# Mutating a nanobody against the toxin RelE

The target is the addiction module toxin RelE, from Pseudomonadota: MSNFELAIHPGAEKEWSKLDGSIKRRFKEKLATERLINPRIAKDALRELPDCYKIKITTPQYRLIYHVNDQERILTILAVTTRDDVYDELRARLK

The starting nanobody, numbered sequentially rather than by an antibody scheme: DVQLVESGGGLVQPGGSLRLSCAASGFTFSDYVMGWFRQAPGKEREFIGAINPSGGNTYYEVSEKGRFTISRDNSKNTLYLQMNSLRPEDTAVYYCAALLISDSGKVQEYWGQGTLVTVSS

In silico complex, binder last:
Amino acid sequence: MSNFELAIHPGAEKEWSKLDGSIKRRFKEKLATERLINPRIAKDALRELPDCYKIKITTPQYRLIYHVNDQERILTILAVTTRDDVYDELRARLK
Amino acid sequence: DVQLVESGGGLVQPGGSLRLSCAASGFTFSDYVMGWFRQAPGKEREFIGAINPSGGNTYYEVSEKGRFTISRDNSKNTLYLQMNSLRPEDTAVYYCAALLISDSGKVQEYWGQGTLVTVSS
Repeated sequence: MSNFELAIHPGAEKEWSKLDGSIKRRFKEKLATERLINPRIAKDALRELPDCYKIKITTPQYRLIYHVNDQERILTILAVTTRDDVYDELRARLK
Repeated sequence: DVQLVESGGGLVQPGGSLRLSCAASGFTFSDYVMGWFRQAPGKEREFIGAINPSGGNTYYEVSEKGRFTISRDNSKNTLYLQMNSLRPEDTAVYYCAALLISDSGKVQEYWGQGTLVTVSS
């Protein structure tokens, strides 16, 4: 079913654990049906962070940010947040 | 034991239709995202589409041009693929697959053995 393994950064795991089940389900569906098969969706690429992409939901507003490692075939969830100004935190999580 | 068993494949003329079935057992079918894939001889496995656990949302690879329809019947633990307007290039082994992402982010995945579809005059 998937072309990539799924991993979660510890900081994102904390954010994920706080989500309502319905929000988790919506992100899981997008990951399962789309991003774990083909993770590089051009319209969702983050301009300021290479190899990073977003999944947005709008009611309520949440963003899931992930990194793609093609060599290892790993998609890593970096953050789950309501904010769109988290680039410094994302850079720190990529190290 | 988990099983996914595809059926309904066979020989069909260009322009024809086929309906594939995938019978599931050994897991809670209604919790899983289900998908269809195909592999033609000498080519990589190709994603066709997927359907969410409730059956309310379907997702298709853009290249399918609307000829294929995915559905599921959770009361029968069965996934379906309706294929219309078949062409010789649709000749492939068709696979169903099941995927669950746990709350901790772990992936559980199962695959069927495949059913052959041959489109030829």

Every structure here, and every gain or loss in binding, is computed rather than measured.

## Mutant 1

Two mutations fall in the binder's CDR3 loop: leucine 99 to lysine and glycine 105 to leucine. Leu99 rests against the target's Met1 and Ala32, while Gly105 only grazes its Leu6.

The pair is predicted to be favorable for binding, and this mutant becomes the incumbent, the design that further mutations build on. Lys99 keeps the Ala32 contact and hydrogen-bonds to RelE's Asn3. Leu105 settles against RelE's Leu6, Ile8, Trp16 and Ile77. Covering that hydrophobic patch plausibly helps, though the two mutations share the credit.

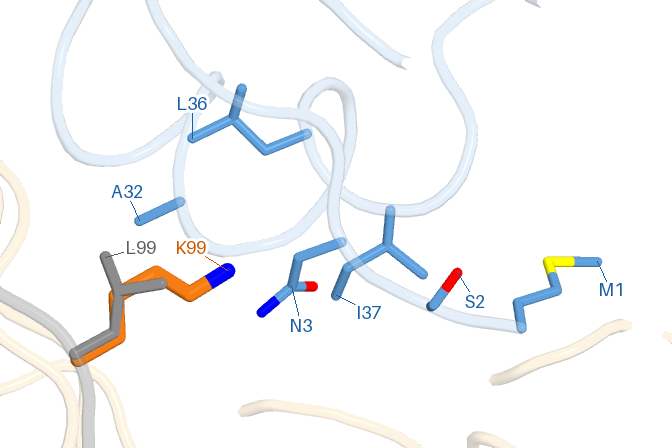
Leucine 99 to lysine, with the old side chain in gray, the new one in orange, and the target's Met1, Asn3, Ala32 and nearby residues in blue. Dashes in these pictures mark polar contacts in a single prediction; a bond that most other predictions lack is treated as absent in the text.

## Mutant 2

The binder takes isoleucine 101 to valine and leucine 105 to glycine. Ile101 touches RelE's Leu6, Lys28, Leu31 and Ala32, with a backbone hydrogen bond to Lys28. Leu105 covers the hydrophobic patch.

In this variant, the binder's predicted hold on the target is far weaker, and no reliable bound structure emerges. Both mutations remove nonpolar bulk, which probably leaves CDR3 poorly anchored.

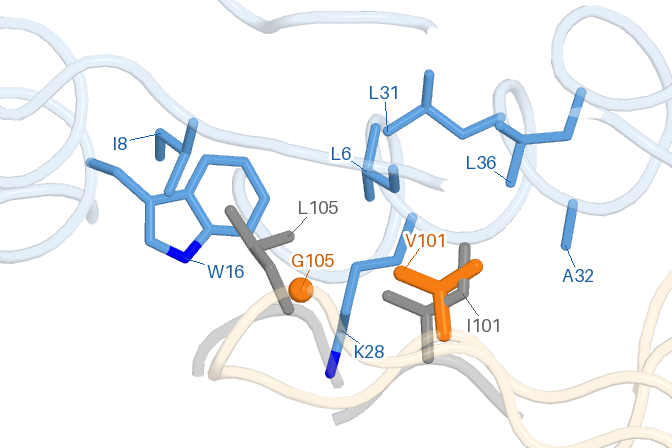
Isoleucine 101 to valine and leucine 105 to glycine, beside RelE's Leu6, Ile8, Trp16 and Lys28.

## Mutant 3

Alanine 50 to lysine, in the binder's CDR2, comes with leucine 105 to isoleucine. Ala50 sits against RelE's Thr33, and Leu105 against the patch around its Trp16.

With both applied, binding is presumably much reduced, and the binder's position is uncertain. Lysine may be too long for a spot that holds a methyl group, and isoleucine, which branches nearer the backbone, may fit the patch less well.

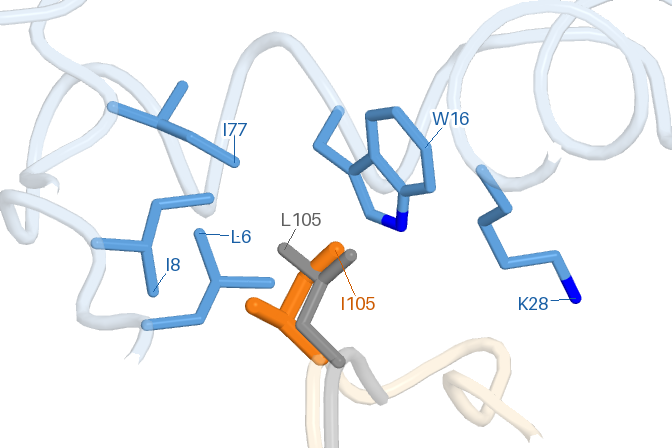
Leucine 105 to isoleucine, among RelE's Leu6, Ile8, Trp16 and Ile77.

## Mutant 4

The binder's mutations are valine 33 to isoleucine in CDR1 and tyrosine 59 to alanine in CDR2. Val33 touches RelE's Ala32 and Thr33. Tyr59 lies against RelE's Glu34 and hydrogen-bonds to its Asn38.

Versus the incumbent, this variant is probably the weaker binder. Ile33 adds a contact with RelE's Glu29, but Ala59 merely brushes Thr33, and the binder's Ile101 parts from Leu31. Losing the tyrosine's ring and hydroxyl likely outweighs the added contact.

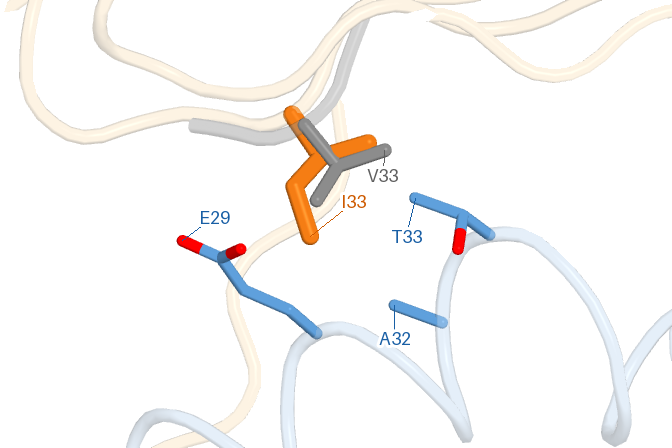
Valine 33 to isoleucine, facing RelE's Glu29, Ala32 and Thr33.

## Mutant 5

CDR2 receives alanine 50 to glutamine and asparagine 52 to leucine. Both face a RelE helix, where Ala50 meets Thr33 and Asn52 hydrogen-bonds to Glu29.

The combination is computed to be strongly unfavorable for binding and yields no dependable complex. Glutamine may crowd the helix, while leucine cannot offer the glutamate a side-chain hydrogen bond.

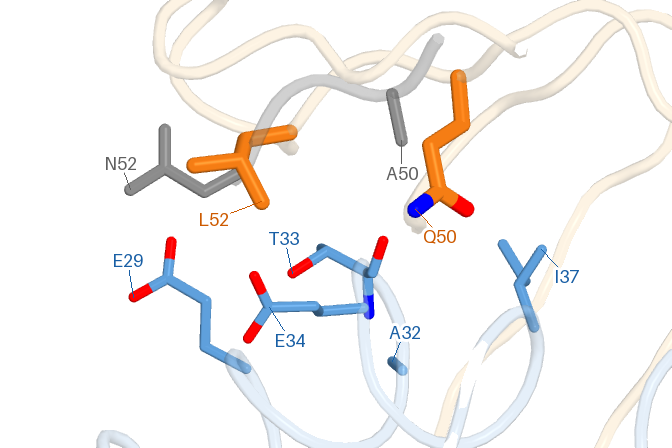
Asparagine 52 to leucine and alanine 50 to glutamine, near RelE's Glu29, Thr33 and Ile37.

## Mutant 6

This binder carries asparagine 52 to histidine and aspartate 103 to tryptophan. Asn52 bonds to RelE's Glu29. Asp103, in CDR3, forms a salt bridge with RelE's Lys28, touches its Lys24 and makes a backbone hydrogen bond to its Trp16.

The variant's modelled grip on the target is far weaker, with no clear placement. Tryptophan removes a negative charge beside two lysines, a likely cost, though the histidine could also contribute.

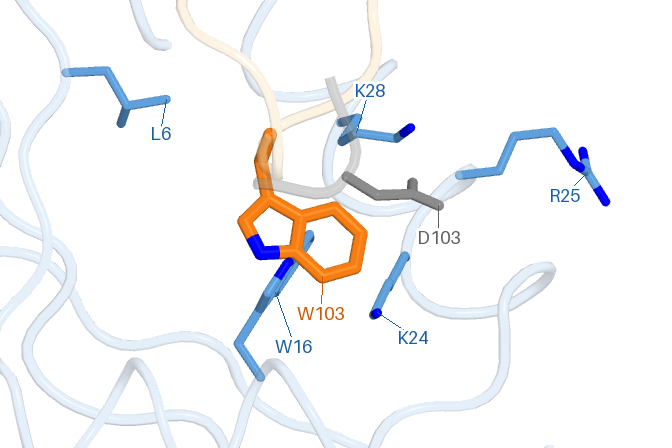
Aspartate 103 to tryptophan, laid onto the earlier design's pose beside RelE's Trp16, Lys24 and Lys28.

## Mutant 7

Valine 33 to alanine is paired with isoleucine 101 to proline. The binder's Val33 contacts RelE's Ala32 and Thr33, and its Ile101 nestles among RelE's Leu6, Lys28, Leu31 and Ala32.

With these applied, binding is expected to fall sharply, and the complex cannot be modelled with confidence. Proline restricts the backbone and lacks an amide hydrogen, so it may disrupt the loop and its bond to Lys28. Alanine also offers less packing surface.

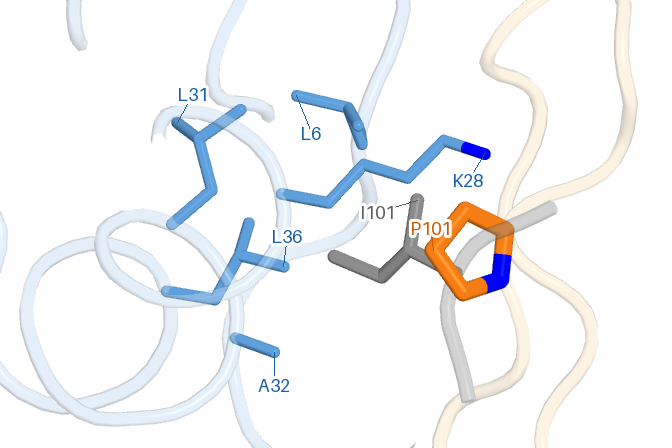
Isoleucine 101 to proline, with RelE's Leu6, Lys28, Leu31 and Ala32.

## Mutant 8

Here the binder has valine 33 to histidine and aspartate 103 to tryptophan. Val33 leans on RelE's Ala32 and Thr33, and Asp103 pairs with its Lys28.

Against the incumbent, this is probably a much weaker binder, and its bound position is unresolved. Tryptophan 103 has now appeared in two steep losses, which casts suspicion on it without isolating it.

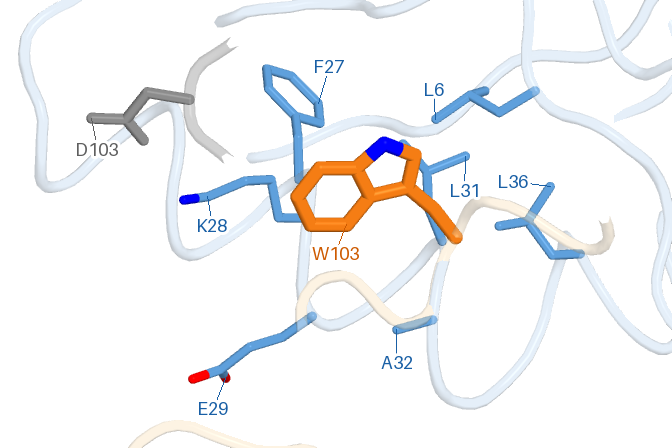
Aspartate 103 to tryptophan, overlaid on the earlier design's pose near RelE's Lys28, Glu29 and Ala32.

## Mutant 9

CDR3 takes lysine 99 to methionine and leucine 105 to glycine. Lys99 contacts RelE's Asn3 and Ala32, while Leu105 fills the hydrophobic patch.

Together they are predicted to be unfavorable for binding. Met99 lies against RelE's Met1, Ser2 and Ala32 but lacks the Asn3 bond, and Gly105 scarcely reaches Leu6 and Ile8. The uncovered patch is a likely cause, consistent with mutants 1 and 2.

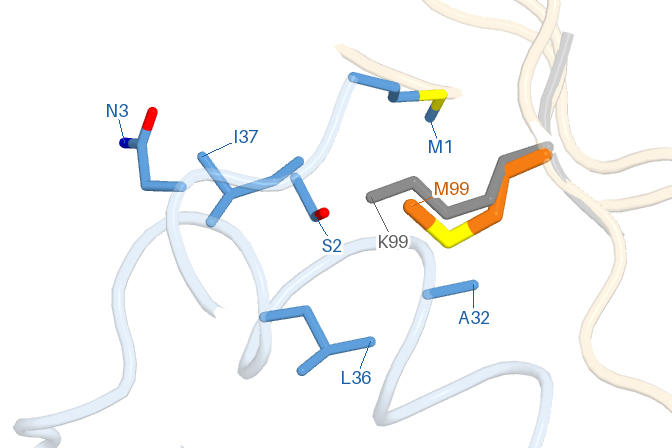
Lysine 99 to methionine, next to RelE's Met1, Ser2, Asn3 and Ala32.

## Mutant 10

The mutations are isoleucine 101 to leucine and glutamate 109 to leucine, both in CDR3. Ile101 sits between RelE's Leu6 and the helix bearing Lys28. Glu109 hydrogen-bonds to RelE's Asn3.

In this variant, the binder's computed hold is weaker. Leu101 keeps the old contacts and adds RelE's Leu36, but Leu109 hardly meets Asn3, and the binder's Leu105 loses RelE's Ile8 and Ile77. The missing hydrogen bond and looser coverage of the patch may both matter.

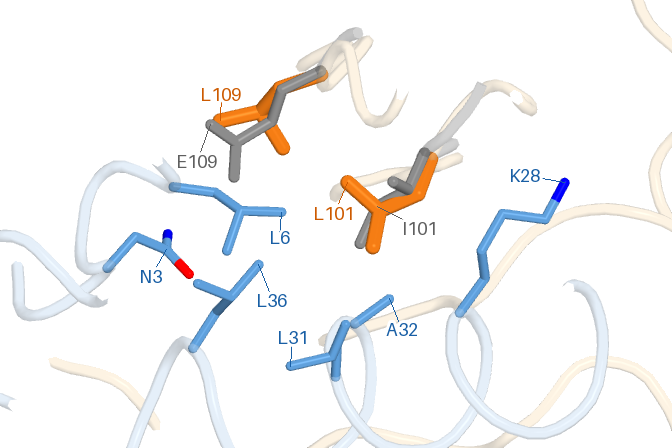
Isoleucine 101 to leucine and glutamate 109 to leucine, with RelE's Asn3, Leu6, Lys28 and Leu36.

## Mutant 11

Proline 53 to asparagine in CDR2 accompanies valine 107 to leucine in CDR3. Pro53 touches RelE's Glu29, and Val107 its Leu6.

With the two applied, binding is presumably reduced. Asn53 still meets Glu29, but Leu107 makes no lasting contact despite its greater length, and the binder's Lys99 leaves RelE's Ala32. Valine's compact shape may suit this spot, and proline's rigidity may help CDR2.

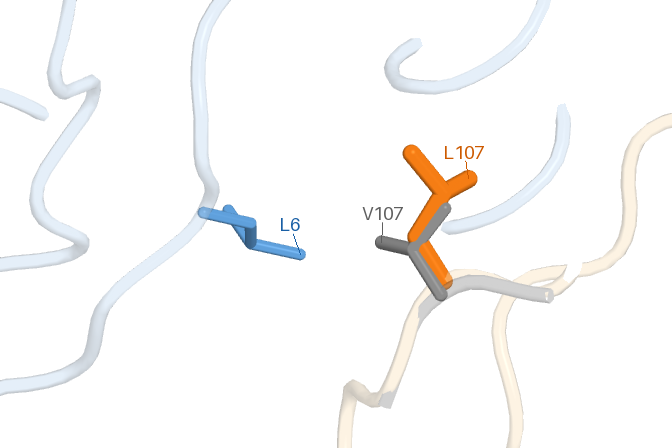
Valine 107 to leucine, beside RelE's Leu6.

## Mutant 12

CDR2 takes asparagine 57 to aspartate and threonine 58 to valine. Neither original residue is in sustained contact with RelE.

Versus the incumbent, this variant is probably the stronger binder, so both mutations carry forward. The new residues also stay off the target. Elsewhere, the binder's Glu61 gains a hydrogen bond to RelE's Asn38, Lys99 meets RelE's Ser2, and Glu109 trades its Asn3 bond for one to the backbone of RelE's Met1. The benefit may be indirect, through a small change in how the binder sits.

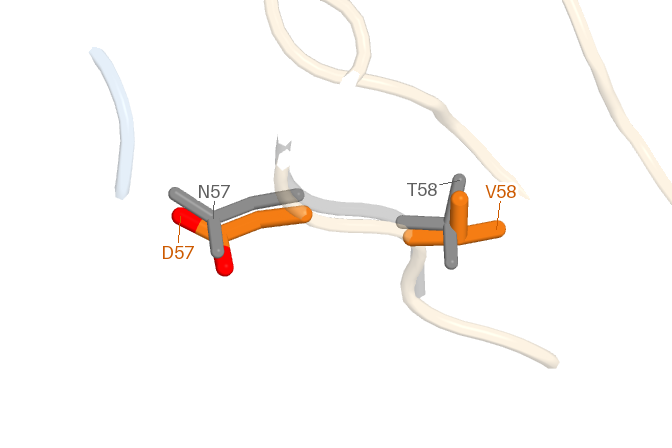
Asparagine 57 to aspartate and threonine 58 to valine, with no target residue close enough to draw.

## Mutant 13

The binder receives glycine 56 to serine in CDR2, plus leucine 100 to tyrosine and glutamine 108 to threonine in CDR3. None of these positions consistently touches RelE.

The trio is predicted to be favorable for binding and joins the incumbent. The new side chains make no steady contact either, so the contacts do not explain the gain.

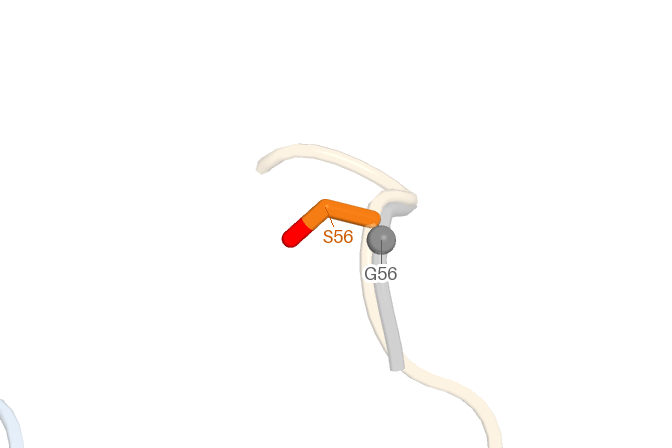
Glycine 56 to serine, with no target residue near enough to show.

## Mutant 14

This mutant combines glycine 35 to leucine in CDR1 with valine 107 to methionine and glutamate 109 to histidine in CDR3. Gly35 grazes RelE's Met1, and Val107 touches its Leu6. Glu109 rests on RelE's Met1 and hydrogen-bonds to the backbone of Met1 and Ser2.

The variant's hold on the target is expected to be weaker. Leu35 reaches RelE's Ile37 and Met107 adds its Leu36, but His109 only skims Asn3, and the binder's Ile101 loses Leu31. The extra nonpolar contacts apparently cannot replace the bonds to RelE's N-terminus.

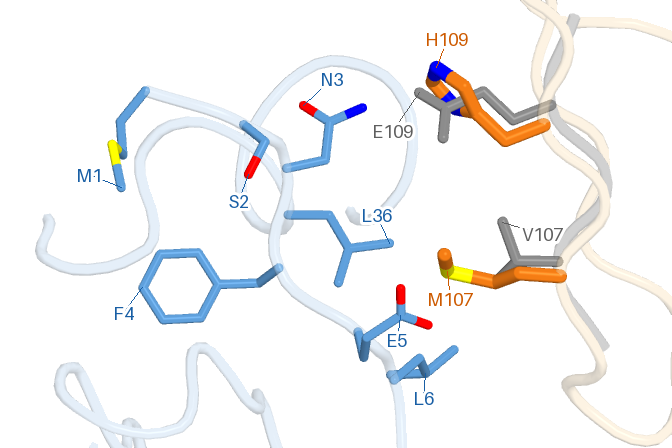
Valine 107 to methionine and glutamate 109 to histidine, near RelE's Met1, Ser2, Asn3, Leu6 and Leu36.

## Mutant 15

Serine 56 to glycine comes with glutamate 109 to lysine. The binder's Ser56 has no regular partner on the target, while its Glu109 holds RelE's first two residues.

With these applied, binding is presumably reduced. Gly56 stays off the target and Lys109 only brushes RelE's Asn3, although the binder's Lys99 gains a bond to the Ala32 backbone. A positive side chain probably suits the N-terminus less than a carboxylate does, but undoing part of mutant 13 may also count.

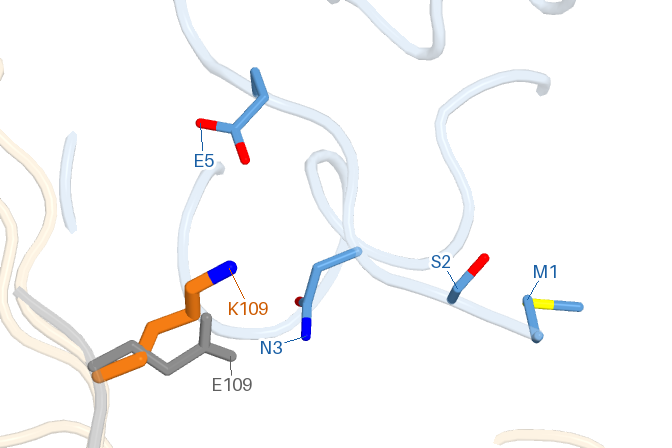
Glutamate 109 to lysine, by RelE's Met1, Ser2, Asn3 and Glu5.

## Mutant 16

The binder takes tyrosine 59 to leucine and valine 107 to methionine. Tyr59 now lies across RelE's Thr33 and Glu34, and Val107 against its Leu6.

Compared with the incumbent, this is probably a far weaker binder. Leu59 retains only Glu34, Met107 still meets Leu6, and the binder's Glu61 loses its bond to RelE's Asn38. As in mutant 4, a smaller side chain seems a poor substitute for tyrosine, though methionine may share the cost.

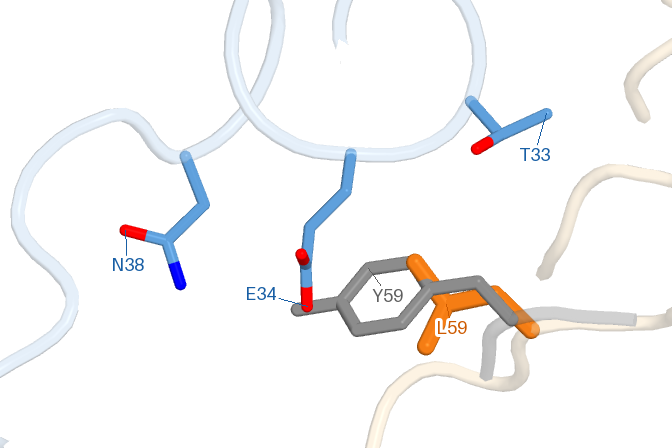
Tyrosine 59 to leucine, against RelE's Thr33, Glu34 and Asn38.

## Mutant 17

CDR3 receives alanine 98 to valine, lysine 99 to tyrosine and aspartate 103 to tyrosine. Ala98 has no stable target contact, Lys99 touches RelE's Met1 and Ala32, and Asp103 engages its Trp16, Lys24 and Lys28.

The set is computed to be highly unfavorable for binding. Val98 remains out of contact, Tyr99 meets RelE's Ala32 and Ile37, and Tyr103 keeps just a glancing touch on Lys28. The binder's Ala50, Glu61 and Ile101 also lose contacts. Giving up the salt bridge and the Trp16 hydrogen bond is a likely contributor.

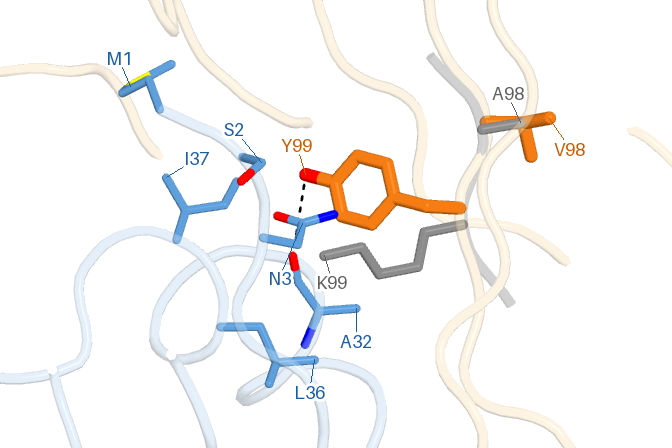
Lysine 99 to tyrosine and alanine 98 to valine, near RelE's Met1, Ala32 and Ile37.

## Mutant 18

The binder's mutations are asparagine 52 to serine, lysine 99 to glutamate and leucine 105 to histidine. Asn52 now only skims RelE's Glu29 and Thr33, Lys99 rests on its Met1 and Ala32, and Leu105 covers the hydrophobic patch.

In this variant, the predicted hold is much weaker, with no trustworthy structure to inspect. Polar histidine probably matches the patch poorly, and the charge reversal at 99 may add to the loss.

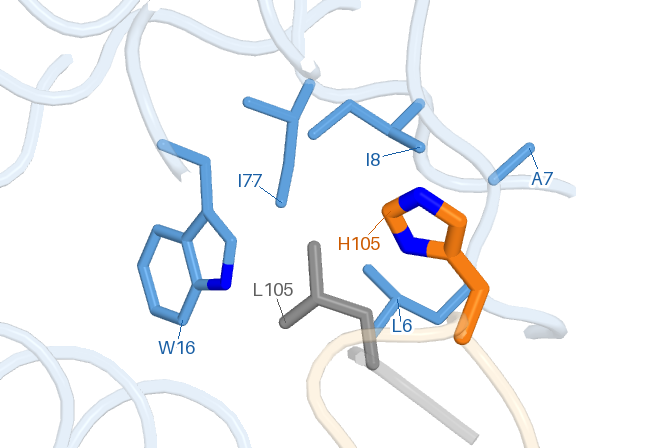
Leucine 105 to histidine, placed on the earlier design's pose among RelE's Leu6, Ile8, Trp16 and Ile77.

## Mutant 19

This binder has alanine 50 to leucine, isoleucine 101 to aspartate and glutamate 109 to tyrosine. Ala50 touches RelE's Thr33, Ile101 its Leu6, Lys28, Leu31 and Ala32, and Glu109 its N-terminus.

With all three applied, binding is presumably greatly reduced, and no convincing complex forms in the prediction. Each could hurt: leucine by crowding, aspartate by burying a charge among nonpolar groups, and tyrosine by removing the carboxylate.

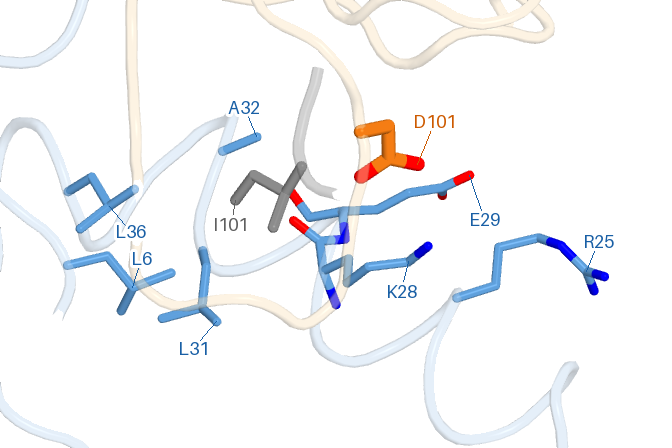
Isoleucine 101 to aspartate, superimposed on the earlier design's pose with RelE's Leu6, Lys28, Leu31 and Ala32.

## What RelE wants from a binder

The best design is mutant 13, predicted to bind far better than the start: DVQLVESGGGLVQPGGSLRLSCAASGFTFSDYVMGWFRQAPGKEREFIGAINPSGSDVYYEVSEKGRFTISRDNSKNTLYLQMNSLRPEDTAVYYCAAKYISDSLKVTEYWGQGTLVTVSS

Its interface is confidently modelled, and it carries Lys99 and Leu105 from mutant 1, Asp57 and Val58 from mutant 12, and its own Ser56, Tyr100 and Thr108.

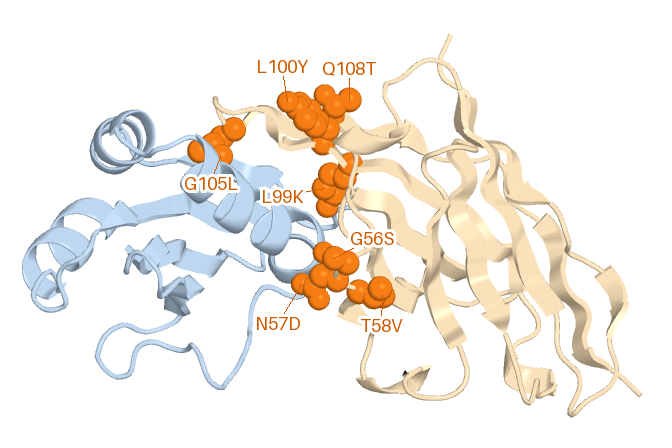
The final complex, with RelE in pale blue, the binder in pale orange, and side chains that differ from the start as orange spheres.

Every mutant changes several residues, so preferences at single positions are inferences. The predictions favor a CDR3 with well-fitted hydrophobic side chains: leucine at 105 on RelE's Leu6, Ile8, Trp16 and Ile77, isoleucine at 101 between Leu6 and the neighboring helix, and valine at 107 beside Leu6. They also favor two acidic anchors on the binder, Asp103 for RelE's Lys28 and Glu109 for its N-terminal backbone. The binder's Lys99, Ala97, Phe37 and Trp111 gather around RelE's Met1.

Along RelE's helical face, the favored binder keeps compact Val33 and Pro53, small Ala50 and aromatic Tyr59. Its framework adds Phe47 against RelE's Ile37 and Glu61 bonded to its Asn38. Loop positions outside the interface are also worth varying, since two predicted gains arise there.

The predictions argue against bulk at binder position 50, smaller side chains at 59, shrinking or adding polarity to 101 and 105, and replacing the carboxylates at 103 and 109. Even swaps between leucine and isoleucine at 101 and 105 appear only in designs predicted to bind more weakly, so shape seems to matter along with hydrophobicity.